# Editing an antibody Fv against a bacterial WD40 repeat domain-containing protein

Target, a bacterial WD40 repeat domain-containing protein: MFITLTVGSYLIVHGYDEHNKEIVEEVTVQSPAEKVVAVSRIQSISENYVLVTGSHGRLMYWEYTDGYANLKRKLHLAGLMVDQNRT

Starting Fv, numbered sequentially along each chain: VH: EVQLEQSGAELMKPGASVKISCKATGYNFTSRKLEWIKQRPGHSLEWIGEISPFKGKTYYNEKVKGKVTFTADASSNTAYMQLSSLTSEDSAVYYCARGVIGKGYWGQGTTLTVSS VL: DIELTQSPATLSVTPGDSVSLSCRASQSVSQNLHWYQQKSHESPRLLIKYASVLLSGIPSRFSGSGSGTDFTLSINSVETEDFGVYFCQQRYNLLRTFGGGTKLDIK

In silico complex, binder last:
């Protein structure tokens, strides 16, 4: 199952240091771009980022412009969200 | 909570050098580029350049080439901007900032006054 | 360098008015255009990124539009807290540049 995202700059997680802090590289891009992303690659979604698994299995924090509420709505309409009123 | 705390105001003489600090708290210091911005009184904002603490890579506005040097110390979570050969044109408020990835955060500014 | 021209330089309005602030780029910056607010004696505050993405915590009366070279910041029903200077910034090139600013004053 796939979802479209409009993504911009991203953070690549290269690993963790001796204090368990993420070793992160910020990569900037000239323009946001629409991407078709496998839902299985999505680890979490926040107001600012989509956390995905990238090539070679590295985690990436992707800045997106779709809007947090809109993205949650898209996932809900696709049946990918637990209905909070049914627990 | 993300904070960028800058060093205090500086009063300097022409020809001197000054080092302005920007201490980061509330996030992984090496995870984000830090930018430096100049604002002279009554003027717009001027982007000076950036440092990527991950590898220490820097990029400078050509207008400040040879004037400014960026460094970063991961052990203290602090970035530095050194200005050399000060002139009255260097009198301004200087900001450090994270870019726009995420919410964007700015330091409180450091006022530099260069006078004879 | 990508030059950003903001107009008008000063805009005097009464609270409740709706306003539009213009930012024009000397070449296309796609949607990599951002808007900041700066109040007297304060650091700039990011309002809108990527031309139209309103940041969390910014009032919904603020909106942004445009792509390429022509961009607009709109404020629907200005409030007294909105007075200050507004800057656009392009981040399309490695050399980021700001516009000259639009001062929003009370009439």
């Amino acid at each position: 199952m796939f979802i479209t995202l409009t993504v911009g700059s991203y953070l690549i997680v290269h690993g963790y240091d001796e204090h368990n802090k993420e070793i992160v590289e910020e990569v900037t891009v000239q323009s946001p771009a629409e991407k078709v992303v496998a839902v299985s690659r999505i680890q979490s979604i926040s107001e600012n980022y989509v956390l995905v698994t990238g090539s070679h299995g590295r985690l990436m924090y992707w800045e997106y412009t779709d809007g947090y509420a809109n993205l949650k709505r898209k996932l809900h309409l696709a049946g990918l969200m637990v209905d909070q009123n049914r627990t | 909570e993300v904070q960028l705390e800058q060093s205090g105001a500086e009063l300097m003489k022409p020809g001197a050098s000054v080092k302005i600090s920007c201490k980061a708290t509330g996030y992984n210091f090496t995870s984000r580029k830090l930018e430096w911005i100049k604002q002279r009184p009554g003027h717009s904002l001027e982007w000076i350049g950036e440092i990527s603490p991950f590898k220490g890579k820097t990029y400078y506005n050509e207008k400040v080439k040879g004037k400014v040097t960026f460094t970063a110390d991961a052990s203290s979570n602090t970035a530095y901007m050194q200005l050399s050969s000060l002139t009255s044109e260097d009198s301004a408020v200087y900001y450090c900032a994270r870019g726009v990835i995420g919410k964007g955060y700015w330091g409180q500014g450091t006022t530099l006054t260069v006078s004879s | 360098d990508i030059e950003l021209t903001q107009s008008p330089a000063t805009l005097s309005v009464t609270p409740g008015d709706s306003v539009s602030l213009s930012c024009r780029a000397s070449q296309s910056v796609s949607q990599n255009l951002h808007w900041y607010q700066q109040k007297s004696h304060e650091s700039p505050r990011l309002l809108i990124k990527y031309a139209s993405v309103l940041l969390s915590g910014i009032p919904s009366r603020f909106s942004g539009s445009g792509s390429g070279t022509d961009f607009t910041l709109s404020i629907n029903s200005v409030e007294t807290e909105d007075f200050g200077v507004y800057f656009c910034q392009q981040r399309y090139n490695l050399l980021r540049t700001f516009g000259g600013g639009t001062k929003l004053d009370i009439k």

All structures and changes in binding described here were predicted by computer, and none was measured in the lab.

## Variant 1: heavy N28L, R32H, I101V; light Y92Q

These edits were predicted to be strongly deleterious relative to the starting design. Originally, heavy Asn28 and Arg32 hydrogen-bonded to the target's Glu22 backbone and Tyr49, respectively. Heavy Ile101 lay against a target patch including Leu11 and Tyr49, and light Tyr92 against target Gln30. The variant could not be placed reliably, so the damage could not be localized.

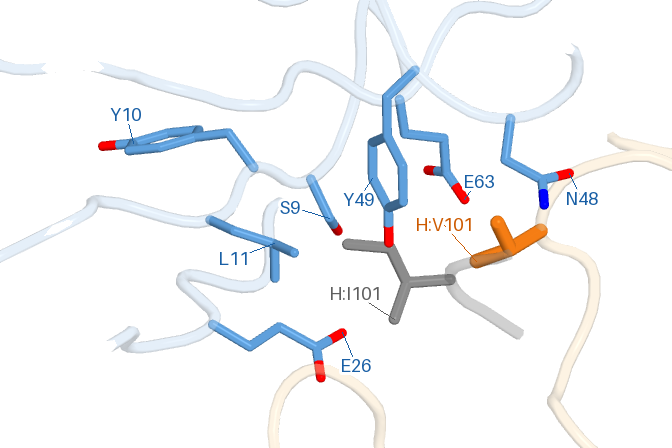
Heavy I101V near target Leu11 and Tyr49, with the old side chain gray, the new one orange and target residues blue. Here and below, any dashes link polar atoms that lie close in one sampled model; the discussion ignores those that don't recur across predictions.

## Variant 2: heavy S31I, F54Y; light S56G, Y92D

The calculation heavily disfavored this set and yielded no trustworthy complex. Heavy Ser31 had touched target Val24, heavy Phe54 had covered target His14, Ile23 and Glu25, and light Ser56 had hydrogen-bonded to target Glu47. Glycine lacks that hydroxyl, and aspartate may have replaced the light Tyr92 ring poorly.

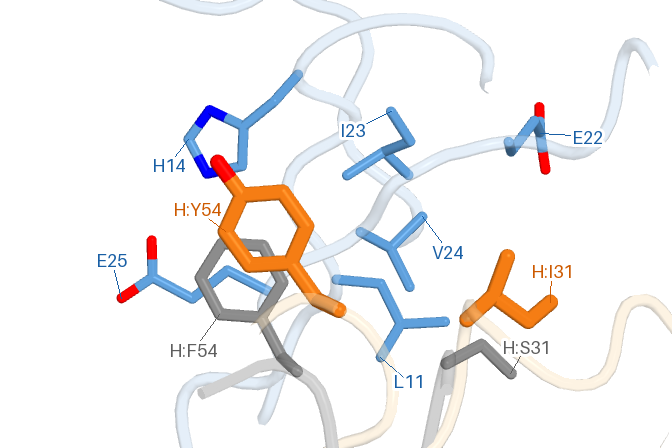
Heavy F54Y and S31I near target His14, Ile23, Val24 and Glu25.

## Variant 3: heavy N28R, I101L

The modelled interface improved greatly, making this variant the incumbent. Heavy Arg28 kept the bond to the target's Glu22 backbone, and its longer, charged side chain added a salt bridge to target Asp17. Heavy Leu101 retained isoleucine's contacts except target Tyr10. Either the bridge or leucine's different branching could have helped.

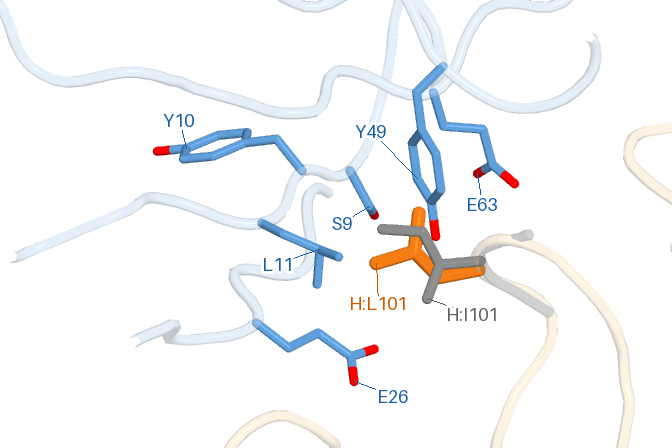
Heavy I101L among target Ser9, Leu11, Tyr49 and Glu63.

## Variant 4: heavy L101Y, G102P; light S30D, S56P

This combination was predicted to be neutral and was not kept. Heavy Tyr101 left target Ser9, Leu11 and Glu26 and hydrogen-bonded to the backbones of target Asn48 and Tyr64. Heavy Pro102, lacking an amide hydrogen, gave up glycine's backbone bond to target Glu63. That glutamate also lost light Lys49 and Tyr50 but gained a salt bridge from heavy Arg32, so the exchanges may have cancelled.

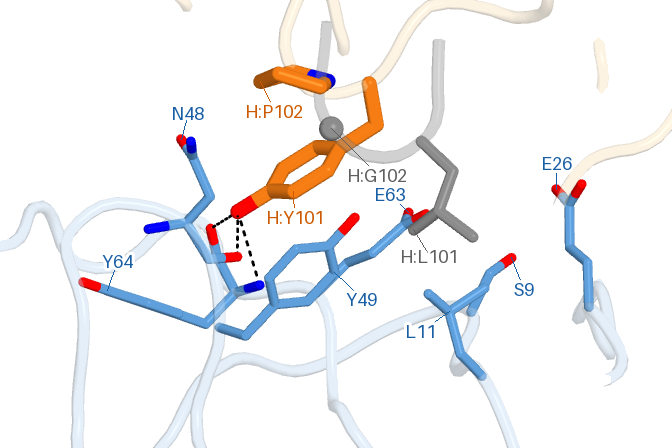
Heavy L101Y and G102P near target Asn48, Glu63 and Tyr64.

## Variant 5: light V53P, Y92G

The pair underperformed the incumbent in silico. Light Pro53 only grazed target Thr65, where valine had rested. Removing the light Tyr92 ring largely ended its contact with target Gln30 and Ser31, and light Ser30 lost its hydrogen bond to that serine. Thinner light-chain packing was the likely cost.

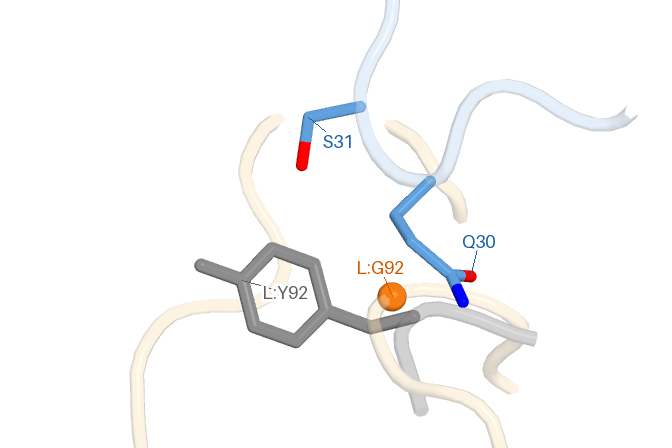
Light Y92G beside target Gln30 and Ser31.

## Variant 6: heavy S52N, G56D, K103R; light Q31L

Favored by the calculation, all four edits were carried forward. None of these positions had more than marginal target contact before or after, so their own contacts did not explain the gain. The effect may have been indirect: heavy Lys55 formed a salt bridge with target Glu25, and heavy Arg32 settled against target Glu26.

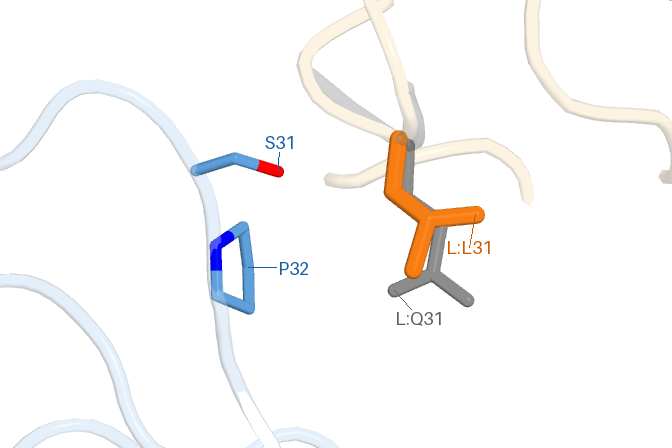
Light Q31L near target Ser31 and Pro32.

## Variant 7: heavy S31G, L101W, G102L; light S30A

Against the new incumbent, the modelled interface deteriorated. Heavy Gly31 gained a backbone bond to target Glu26, while heavy Trp101 reached target Tyr61 but left Glu26 and Glu63. Hydrogen bonds from heavy Gly102 to target Glu63 and from light Ser30 to target Ser31 disappeared, as did the heavy Lys55 bridge. The extra bulk apparently did not repay these polar losses.

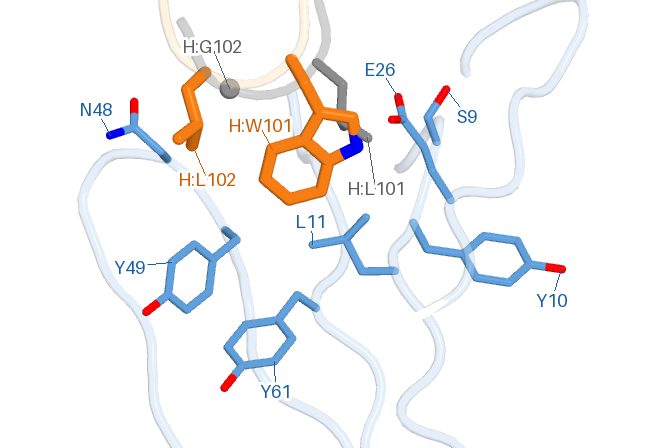
Heavy L101W and G102L near target Asn48, Tyr49 and Tyr61.

## Variant 8: heavy L101W, G102H, R103S; light V53K

This variant underperformed by a wide margin in silico. Heavy Trp101 reached target Tyr61 and Trp62, and heavy His102 bonded to target Asn48, which heavy Ser103 no longer brushed. Light Lys53 exchanged contact with target Thr65 for bonds to the target backbone. Meanwhile, the heavy-chain salt bridges to target Glu25 and Glu26 broke, perhaps outweighing the new contacts.

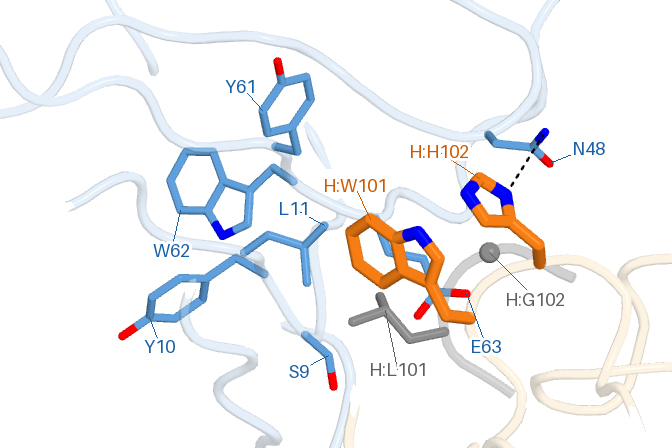
Heavy L101W and G102H near target Asn48, Tyr61 and Trp62.

## Variant 9: heavy R28N, L101P, R103K; light N32D

The edits were predicted to be highly deleterious. Heavy Pro101 lost leucine's contacts with target Tyr10 and Leu11. Light Asp32 lost the bond to the target's Gln30 backbone, plausibly because a carboxylate cannot donate a hydrogen as asparagine does. Salt bridges to target Asp17 and Glu25 also vanished, while heavy position 103 stayed peripheral.

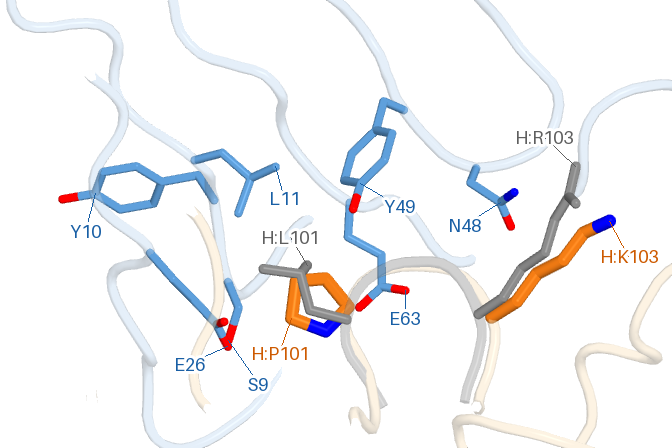
Heavy L101P and R103K near target Tyr10, Leu11 and Asn48.

## Variant 10: heavy R28N, F54Y, L101F; light L31V

This set outperformed the incumbent in silico and replaced it. Heavy Phe101 traded target Tyr10 and Glu26 for Tyr61 and Trp62 while keeping Leu11 and Tyr49, suggesting that a plain ring suited this aromatic patch. Heavy Tyr54 kept target His14 and Glu25 and exchanged Val24 for Ile23, and light Val31 met target Pro32.

Heavy Asn28 gave up the bridge to target Asp17 for contacts with Lys21 and the Glu22 backbone. The heavy Lys55 bridge and heavy Gly102 bond went too, so none of these seemed essential. No edit could be credited alone.

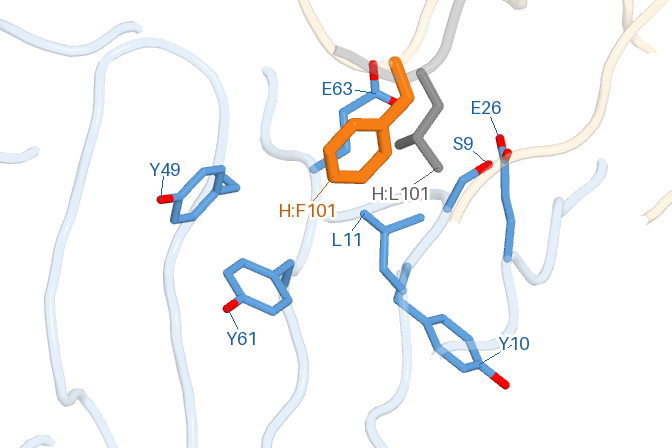
Heavy L101F among target Leu11, Tyr49 and Tyr61.

## Variant 11: heavy Y54I; light Y50Q

The modelled interface deteriorated sharply, leaving no dependable binding geometry. Light Tyr50 had lain against target Pro32, Glu63 and Thr65 while hydrogen-bonding to Glu63. Glutamine offers hydrogen bonds but no broad, flat face. Losing the heavy Tyr54 ring beside target His14 may also have hurt.

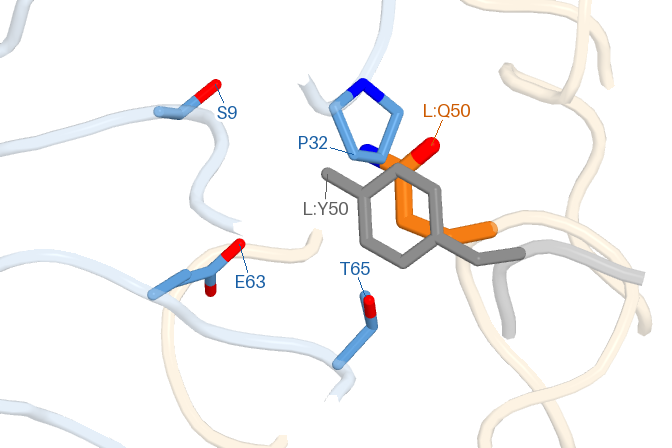
Light Y50Q near target Pro32, Glu63 and Thr65.

## Variant 12: heavy T30L, R32K, F101Y; light V53H

These edits were strongly disfavored by the calculation, and the variant's placement was uncertain. Heavy Arg32 had touched target Leu11 and bridged to Glu26, an arrangement lysine might not reproduce despite its charge. Light Val53 had contacted target Thr65, whereas heavy Thr30 was peripheral. Heavy Tyr101 had appeared in a neutral variant, so its hydroxyl was not clearly to blame.

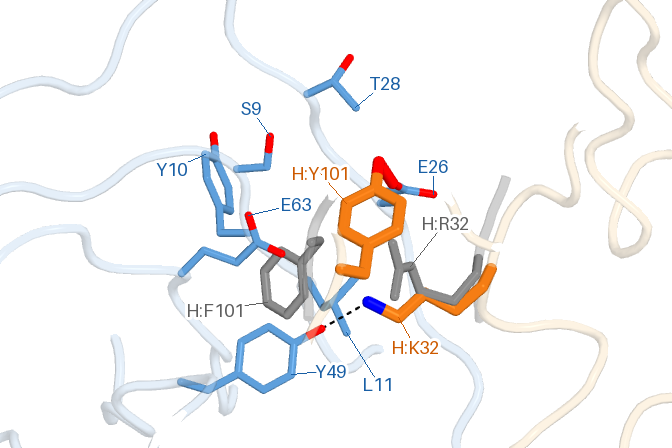
Heavy F101Y and R32K near target Leu11, Glu26 and Tyr49.

## Variant 13: heavy N52K; light Y50R

In silico, this pair fell far below the incumbent, with no convincing complex. Heavy Asn52 had bonded to the target's Glu26 backbone, and light Tyr50 to target Glu63. Long cationic side chains may have fitted these sites poorly despite the acidic neighbors.

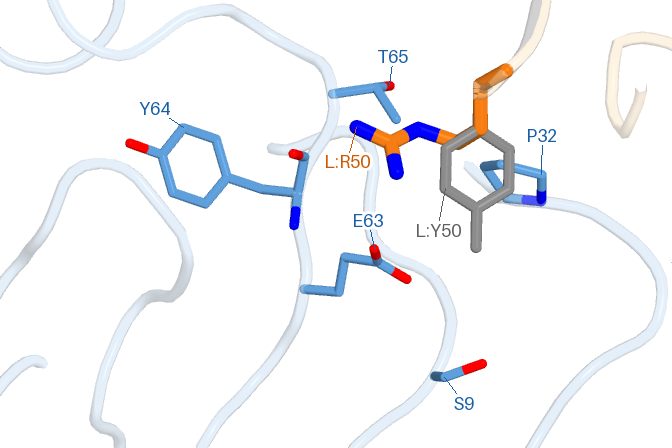
Light Y50R, laid onto the earlier design's pose, near target Pro32, Glu63 and Thr65.

## Variant 14: heavy T30I; light Y50L, Y92T, N93W

A large deleterious effect was predicted, and the new contacts could not be established. Light Leu50 lacked the hydroxyl for target Glu63, and light Thr92 lacked the ring that had met target Gln30. Those seemed likelier causes than the edits at heavy Thr30 and light Asn93, which had only skimmed the target.

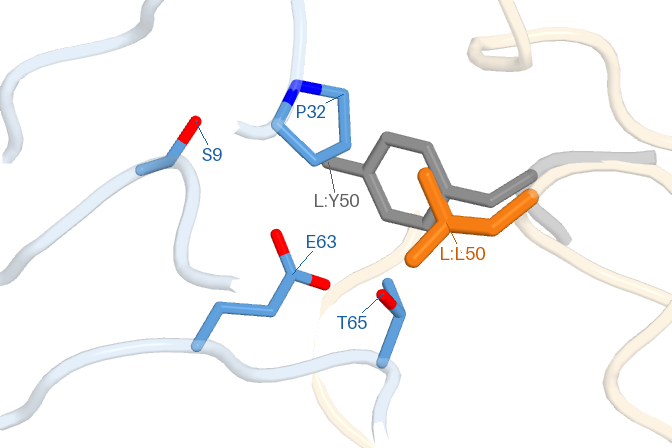
Light Y50L, superimposed on the earlier design's pose, near target Pro32, Glu63 and Thr65.

## Variant 15: heavy F101R; light K49R

The calculation disfavored these arginines by a large margin. Heavy Arg101 gained a salt bridge to target Glu63 but abandoned target Ser9, Leu11, Tyr61 and Trp62. Light Arg49 lost lysine's bridge to the same glutamate, and heavy Arg32 lost its bridge to target Glu26. The new charge pair was apparently poor compensation.

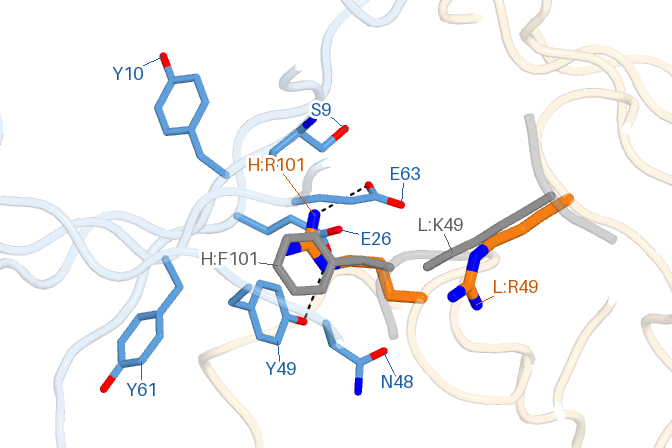
Heavy F101R and light K49R near target Tyr49, Tyr61 and Glu63.

## The resulting design

Variant 10 was the best overall, with a predicted interface far better than the start. Its net edits were heavy S52N, F54Y, G56D, I101F and K103R, plus light Q31V.

Final sequence: VH: EVQLEQSGAELMKPGASVKISCKATGYNFTSRKLEWIKQRPGHSLEWIGEINPYKDKTYYNEKVKGKVTFTADASSNTAYMQLSSLTSEDSAVYYCARGVFGRGYWGQGTTLTVSS VL: DIELTQSPATLSVTPGDSVSLSCRASQSVSVNLHWYQQKSHESPRLLIKYASVLLSGIPSRFSGSGSGTDFTLSINSVETEDFGVYFCQQRYNLLRTFGGGTKLDIK

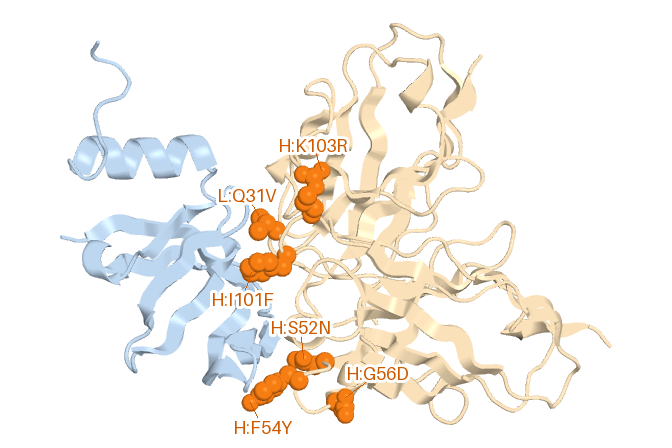
The final complex, with the target pale blue, the binder pale orange and side chains that differ from the start as orange spheres.

## What the predictions favored for this target

Because edits always came in groups, these preferences are inferences. On the heavy chain, the predictions favored a hydrophobic Phe or Leu at 101 against target Leu11 and Tyr49, and an aromatic ring at 54 against target His14. Heavy Arg32, Lys33 and Asn52 supplied polar contacts around target Glu26, while heavy position 28 accepted Asn or Arg.

On the light chain, they favored keeping Tyr50 and Lys49 at target Glu63, and Asn32 and Tyr92 at target Gln30. Compact valines at light 31 and 53 covered target Pro32 and Thr65.

The changes to avoid were those seen only in disfavored variants: replacing light Tyr50, Val53 or Tyr92, replacing heavy Arg32, or putting Val, Pro, Arg or Trp at heavy 101. Adding positive charge near the target's glutamates was not favored when it cost aromatic packing.